# Fitting an antibody to UPF0250 protein EYN54_08210

How do you cover a greasy surface without stranding the charges around it? That is the problem posed by our site on UPF0250 protein EYN54_08210, from Methylococcales. Its strands expose valine, methionine and leucine, with lysines and an arginine nearby, and aspartates along a neighboring helix.

Here is the target: MTEHTSLLDFPCSFALKVVGHSSPTLKDTVLTIIQNHVAEIDKSTVKSRPSKNGKYTALTVTIVATSQVQLDAIYHDLTDCDAIVMAL

And here is our starting antibody Fv: VH: EVQLVESGGGLVQPGGSLRLSCAASGFTDDDPVTHWVRQAPGKGLEWVASIFAEFDDISYADSVKGRFTISADTSKNTAYLQMNSLRAEDTAVYYCARGNEGDGHRLFHRNYMGYWGQGTLVTVSS VL: DIQMTQSPSSLSASVGDRVTITCRASQSLGFLLAWYQQKPGKAPKLLIYSASTLGSGVPSRFSGSRSGTDFTLTISSLQPEDFATYYCQQGGANFRATFGQGTKVEIK

In silico complex, binder last:
Amino acid sequence: MTEHTSLLDFPCSFALKVVGHSSPTLKDTVLTIIQNHVAEIDKSTVKSRPSKNGKYTALTVTIVATSQVQLDAIYHDLTDCDAIVMAL
Amino acid sequence: EVQLVESGGGLVQPGGSLRLSCAASGFTDDDPVTHWVRQAPGKGLEWVASIFAEFDDISYADSVKGRFTISADTSKNTAYLQMNSLRAEDTAVYYCARGNEGDGHRLFHRNYMGYWGQGTLVTVSS
Amino acid sequence: DIQMTQSPSSLSASVGDRVTITCRASQSLGFLLAWYQQKPGKAPKLLIYSASTLGSGVPSRFSGSRSGTDFTLTISSLQPEDFATYYCQQGGANFRATFGQGTKVEIK
Repeated sequence: MTEHTSLLDFPCSFALKVVGHSSPTLKDTVLTIIQNHVAEIDKSTVKSRPSKNGKYTALTVTIVATSQVQLDAIYHDLTDCDAIVMAL
Repeated sequence: EVQLVESGGGLVQPGGSLRLSCAASGFTDDDPVTHWVRQAPGKGLEWVASIFAEFDDISYADSVKGRFTISADTSKNTAYLQMNSLRAEDTAVYYCARGNEGDGHRLFHRNYMGYWGQGTLVTVSS
Repeated sequence: DIQMTQSPSSLSASVGDRVTITCRASQSLGFLLAWYQQKPGKAPKLLIYSASTLGSGVPSRFSGSRSGTDFTLTISSLQPEDFATYYCQQGGANFRATFGQGTKVEIK
């Protein structure tokens, strides 16, 4: 199958993947950032996976994204956070 | 002073194997992701493989999947690319690249490649 | 997979010219795109990440922008050292770091 051109159709389910330095506060920090832009997050659905030596934690936070402006704002705020190493 | 040094390139016959190494030095923290990117003579950049060793997260380009294996030895700060079943179209300069170290969180995304080695040539020819 | 299509494939320009290179992604990933410069015989150099953020030591004549899935690299006043090949690279969510095919900027 060759390529297909597509754009996100909002609203849509979007999985935000974030890696940060492991700490007791990382999950709350990430959720606080995302919640500034998203009406509700079901915290019970947040997935967390520690790295092999425990230095990093990978979080998957699934949201209902409503616009590209919203997603851009979330990524900008995640990028500015010192506790976060990567956002996918 | 940050350095990435590739080694292990050379001339090999089709069907043969080579193992490339990417030795990192001068990094003040473990960089989380190492990439291999190749460039055939006169052609563009082609991403080959990436590894985030702390999570065993590995990805390959479709063109090499099943033939190449990326790995890392974090105790030696070295990544490897095992290349099997080599073909003429695998002829390229192979670069290793890493996200960042000098200002960590500013090269925020795992796919950005702030540091590059100088490359090692792999020639696959009869 | 996300496809990255660059245009033009090559261009000729003079010192002092404003140069614009475009990269189109096959899917919207927000601002997750990088630009690289490569001179003959050298490794690529990161110019811009996150669509518009300048890499370390990159001159301010380079800028990047996004409109939807179209990303633009602009060199406001081309200098002799800017004759090179430029690549876009998607920084998407799936750990795949695909590059556009490149745009060669040549001296006129």

Every structure and outcome here is computed, and none is confirmed by experiment. Binder residues carry HC for heavy chain or LC for light chain, while unprefixed residues belong to the target. Numbering is sequential along each chain.

A script chooses the mutations, and we compare each candidate with the working design, meaning the best so far.

## HC F55H/LC S28T

What HC F55H/LC S28T does to predicted binding is reduce it sharply. In the working design, HC Phe55 of CDR-H2 lies against Val19, Arg49, Pro50, Ser51, Tyr56, Thr57 and Ala58, while LC Ser28 of CDR-L1 touches Leu8 and hydrogen-bonds to Gln68. The candidate has no dependable pose. Histidine may be too small and polar for that broad patch, but we cannot separate its effect from the threonine's.

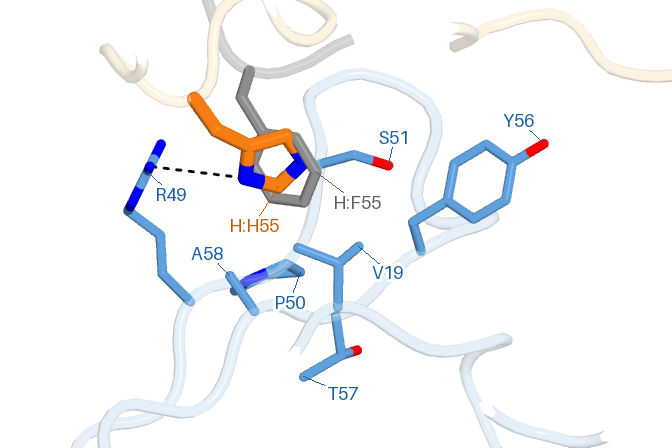
HC F55H beside Val19, Arg49 and Tyr56, with the old side chain gray, the new one orange and target residues blue. Dashes in these pictures mark polar contacts in a single prediction; only those that persist from model to model count as bonds in the text.

## HC D29E/LC F31Y

HC D29E/LC F31Y is expected to leave the complex about as stable as before. In CDR-H1, HC Asp29 only grazes Lys55 and Tyr56, and the longer glutamate grazes just Lys55. LC Phe31 rests on the helix at Asp72 and Tyr75, whereas tyrosine merely brushes Asp72. Both contacts look peripheral, and we keep neither mutation.

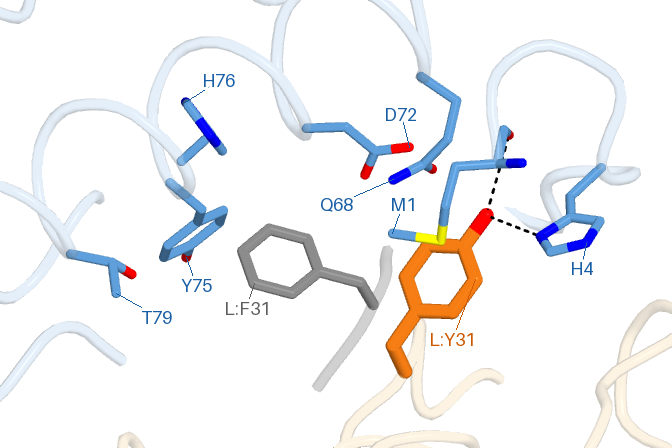
LC F31Y near Asp72, Tyr75 and His76.

## HC F52G/D57H

HC F52G/D57H makes the modelled antibody bind far worse. HC Phe52 covers Val19, Tyr56 and Met86, and HC Asp57 forms a salt bridge with Arg49. Glycine removes the ring, histidine removes the negative charge, and the model finds no convincing placement. Either loss could be responsible.

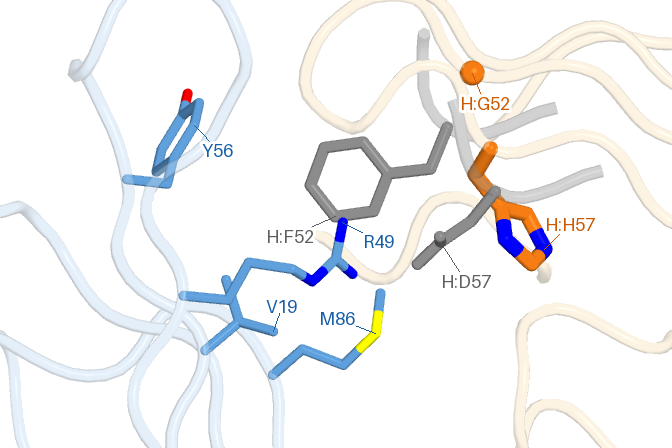
HC F52G/D57H with Val19, Arg49, Tyr56 and Met86.

## HC A53F/E54R/F108H

Introducing HC A53F/E54R/F108H greatly lowers predicted binding. HC Ala53 sits lightly against Lys52, HC Glu54 hydrogen-bonds to Ser51 and Asn53, and HC Phe108 of CDR-H3 contacts Leu78, Thr79 and the stretch from Ile84 to Ala87. We are adding bulk and positive charge beside a lysine while making a greasy contact more polar. No reliable pose emerges to tell us which matters.

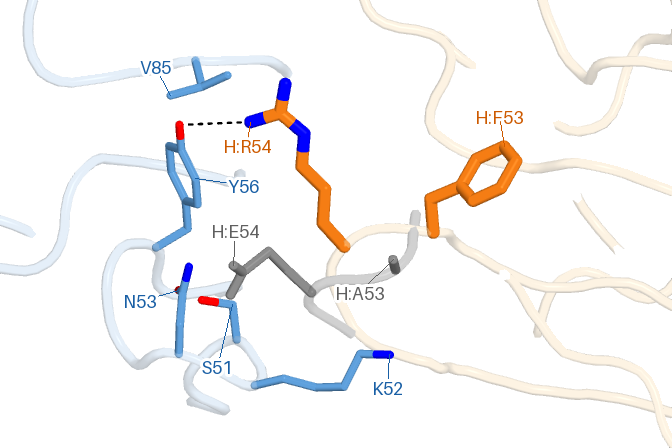
HC A53F/E54R around Ser51, Lys52, Asn53 and Tyr56.

## HC L107A/R110N/LC L29F

The computed effect of HC L107A/R110N/LC L29F is to improve binding. LC Leu29 has no lasting contact, but phenylalanine reaches Leu8. HC Ala107 brushes Thr79, Cys81 and Ile84, where the leucine had no stable partner. HC Asn110 largely gives up the arginine's packing on Met86 and Leu88.

Elsewhere, LC Phe95 settles onto Met86, HC Asp30 hydrogen-bonds to Tyr56, and HC Phe108 loses its packing on Val85. Smaller CDR-H3 side chains may let the interface reseat, though no single mutation can take the credit. All three enter the working design.

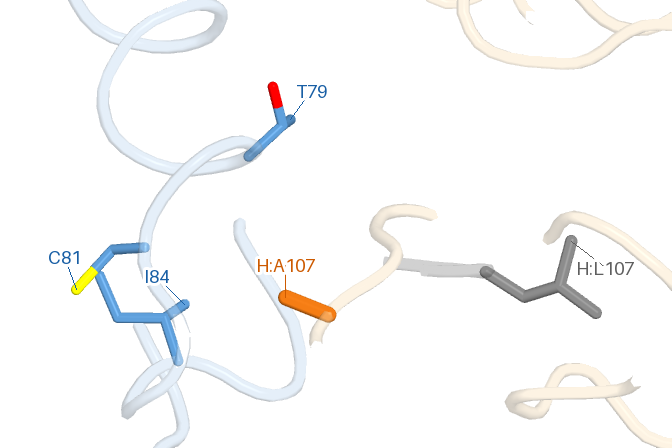
HC L107A near Thr79, Cys81 and Ile84, with the old binder laid onto the new pose.

## HC V33I/R106Q

HC V33I/R106Q is expected to leave the strength of the complex essentially unchanged. Isoleucine's extra carbon turns HC Val33's glancing contact with Met86 into real packing. HC Arg106 skims Asp80, Asp82 and Ile84, while neutral glutamine skims Thr79 instead. HC Phe108 also gains contact with Ala87. These small shifts may offset one another, and the working design stands.

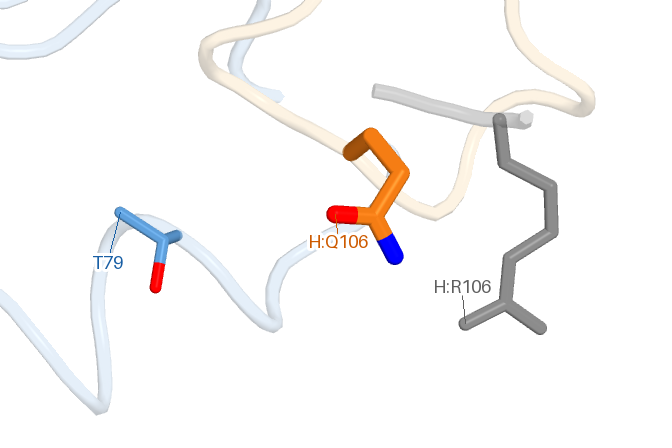
HC R106Q beside Thr79, with the old binder overlaid on the new pose.

## HC F108G/H109E

With HC F108G/H109E, the antibody is predicted to bind much as before. By now HC Phe108 only grazes Val85 and Met86, and glycine offers a backbone hydrogen bond to Val85 in its place. HC His109 rests on Thr79, while glutamate finds no consistent partner. Apparently neither ring is essential in this background. We carry neither mutation forward.

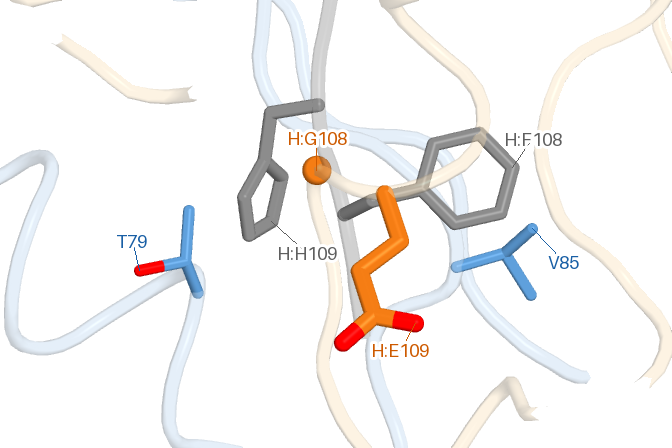
HC F108G/H109E near Thr79 and Val85, with the old binder superimposed on the new pose.

## HC F55L/LC F31Y

Introducing HC F55L/LC F31Y lowers predicted binding. HC Leu55 keeps the backbone hydrogen bond to Arg49, but its packing shrinks to Val19 and Ser51. LC Tyr31, meanwhile, adds Asp72 and His76 to the existing Tyr75 contact and hydrogen-bonds to His76. Since that tyrosine appeared earlier in a neutral pair, suspicion falls on the leucine, which is greasy but lacks a broad, flat face. We discard the pair.

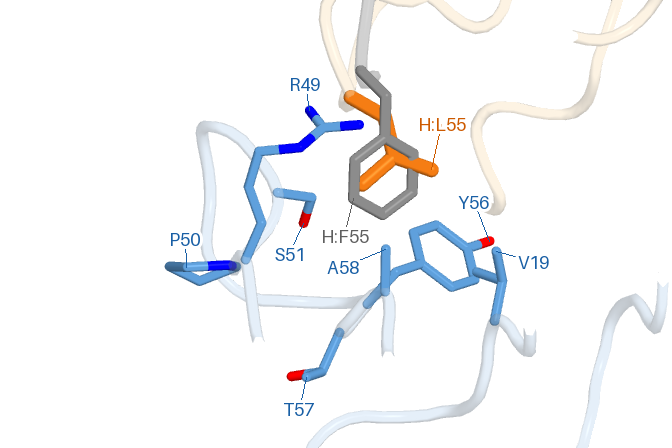
HC F55L against Val19, Arg49, Pro50, Ser51 and Tyr56.

## HC F52N/F55L/LC F95S

What HC F52N/F55L/LC F95S does to modelled binding is cut it severely. The two HC rings cover the patch around Val19 and Tyr56, and LC Phe95 of CDR-L3 covers Met86 and Leu88. With all three replaced, two by small polar groups, the model cannot settle on a complex. Lost hydrophobic burial is the likely cause, although we cannot apportion it.

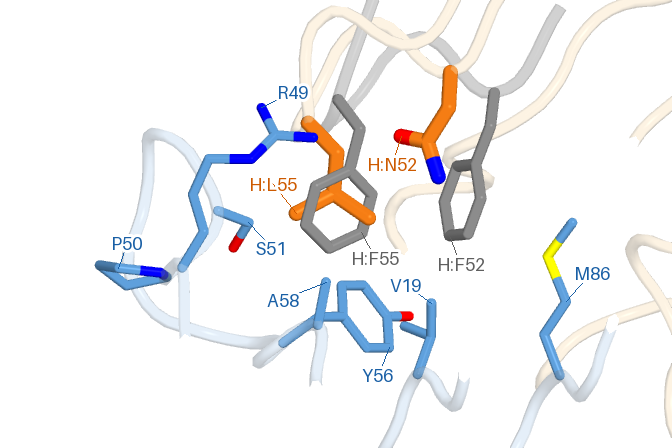
HC F52N/F55L with Val19, Arg49, Tyr56 and Met86.

## HC E54A/LC F31H

HC E54A/LC F31H is expected to strengthen the complex. HC Ala54 gives up the glutamate's hydrogen bonds to Ser51 and Asn53, yet keeps the backbone pairing with Lys52 and the contact with Tyr56. LC His31 stays on Tyr75 and adds a hydrogen bond to Asp72, while HC Phe52 loses its packing on Tyr56.

Why might shedding hydrogen bonds be affordable? Stripping water from a carboxylate can cost as much as its bonds repay. The gain could equally come from the histidine, and both mutations join the working design.

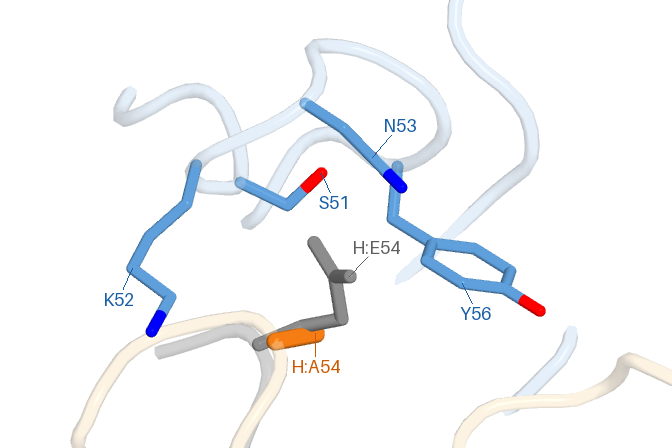
HC E54A beside Ser51, Lys52, Asn53 and Tyr56.

## HC A54L/F55L

HC A54L/F55L makes the antibody bind far worse in the prediction. HC Leu54 preserves the alanine's contacts and adds Asn53. HC Leu55 again packs against only Val19 and Ser51, with a backbone hydrogen bond to Arg49. New packing by HC Val33 on Met86 and HC Phe52 on Tyr56 does not compensate. The missing ring is the recurring suspect, though the bulkier HC Leu54 may contribute.

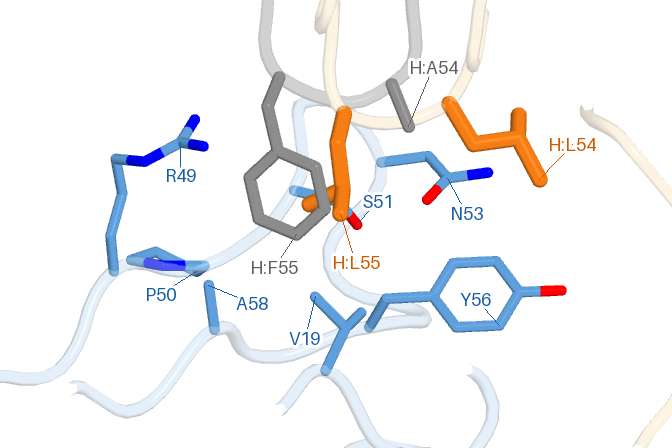
HC A54L/F55L near Val19, Ser51, Asn53 and Tyr56.

## HC F52L/F55R

Introducing HC F52L/F55R sends predicted binding steeply down. HC Phe52 currently touches Val19, and HC Phe55 spans its broad patch. Both rings go, and arginine would bring positive charge close to Arg49. That is plausibly unfavorable, but without a trustworthy pose it remains an inference.

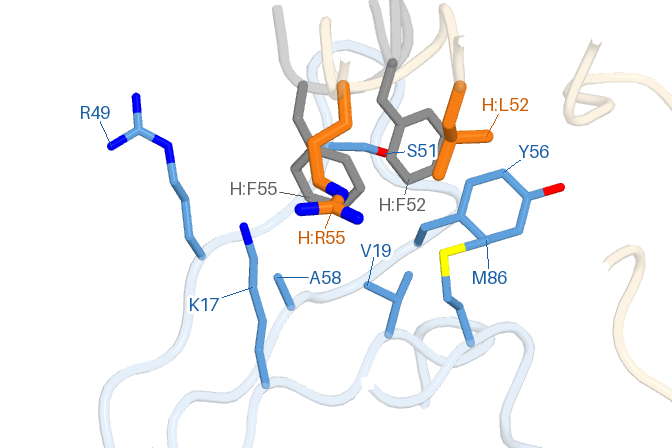
HC F52L/F55R among Lys17, Val19, Arg49, Tyr56 and Met86.

## HC G102L/LC G91L

As modelled, what HC G102L/LC G91L does to binding is improve it. Neither glycine has a persistent target contact. HC Leu102 now reaches from CDR-H3 onto Tyr56 and Val85, and LC Leu91 brushes Leu88 from CDR-L3, while LC Ser28 loses its hydrogen bond to Gln68. Covering vacant nonpolar surface probably helps, and the contacts point more toward HC Leu102, though it is never tested alone. Both leucines enter the working design.

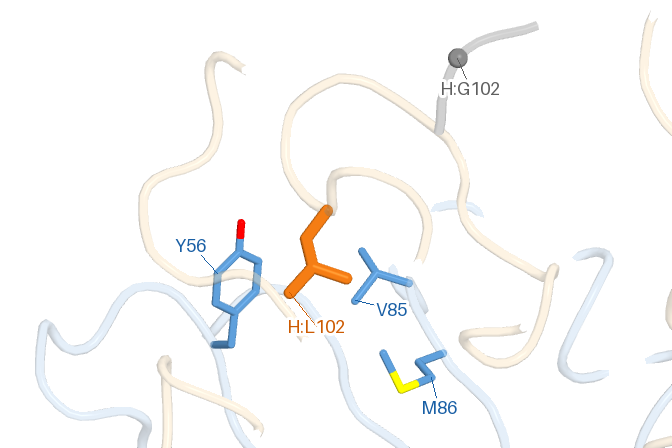
HC G102L against Tyr56, Val85 and Met86, with the old binder laid onto the new pose.

## HC D31F/N110V

HC D31F/N110V is expected to weaken the complex. HC Asp31 has no regular partner, whereas phenylalanine lands on Val19, Val85 and Met86. HC Val110, like the asparagine, grazes Met86, and also brushes Val85. HC His109 gains Thr79 and LC Thr69 gains Leu7, but HC Leu102 loses Tyr56 and HC Phe108 loses Thr79. Perhaps the new ring disturbs neighbors already well placed, though the contacts do not settle it. We keep the working design.

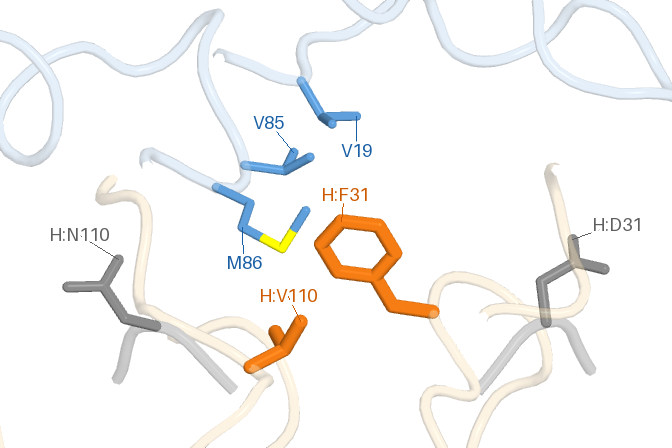
HC D31F/N110V near Val19, Val85 and Met86, with the old binder overlaid on the new pose.

## HC F108E/H109E

HC F108E/H109E leaves the antibody binding about the same, by prediction. HC Glu108 rests on Thr79 as the phenylalanine does, and neither residue at HC position 109 holds a contact. HC Asp30 gains a hydrogen bond to Tyr56, and HC Leu102 gains Met86. Tolerating two new charges suggests this stretch is fairly exposed to water. Neither mutation is kept.

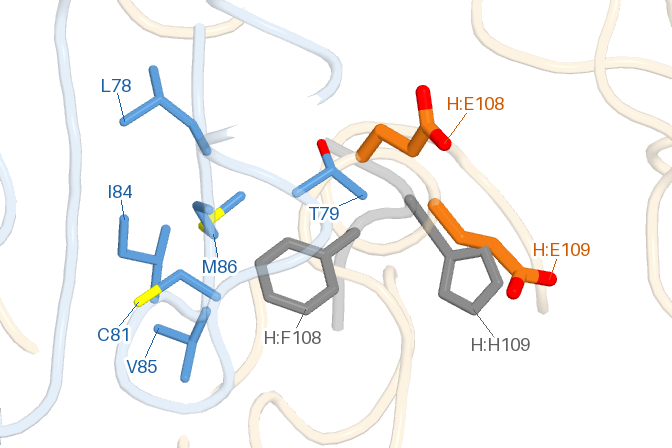
HC F108E/H109E near Leu78, Thr79, Val85 and Met86.

## What this target asks of a binder

Our best design carries HC E54A/G102L/L107A/R110N and LC L29F/F31H/G91L. Its predicted binding is far better than the start's, with moderate confidence in the modelled interface.

Here is its sequence: VH: EVQLVESGGGLVQPGGSLRLSCAASGFTDDDPVTHWVRQAPGKGLEWVASIFAAFDDISYADSVKGRFTISADTSKNTAYLQMNSLRAEDTAVYYCARGNELDGHRAFHNNYMGYWGQGTLVTVSS VL: DIQMTQSPSSLSASVGDRVTITCRASQSFGHLLAWYQQKPGKAPKLLIYSASTLGSGVPSRFSGSRSGTDFTLTISSLQPEDFATYYCQQLGANFRATFGQGTKVEIK

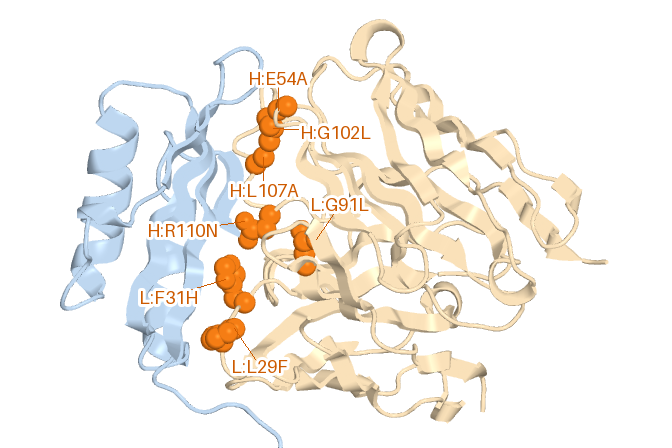
The whole final complex, with the target pale blue, the binder pale orange and side chains that differ from the start as orange spheres.

The predictions favor aromatic rings at HC Phe55, over the patch around Val19 and Tyr56, and at HC Phe52, against Met86. Every candidate replacing either fares worse, although each carries other mutations too. They also favor nonpolar cover from HC Leu102 on Tyr56 and Val85, LC Phe95 on Met86 and Leu88, and LC Phe29, which ends up on Cys12 and Phe14.

Around that core, the favored design pairs opposite charges: HC Asp57 with Arg49, HC Asp56 with Lys52, HC Asp30 and HC Asp103 with Lys55, and LC Arg66 with Asp72. Alanine suffices at HC position 54, where the backbone meets Lys52, and HC positions 108 and 109 prove tolerant in the later designs.

The predictions argue against trading away the CDR-H2 rings and, more tentatively, against positive charge near Arg49 and Lys52 or extra bulk where Val85 and Met86 are already covered.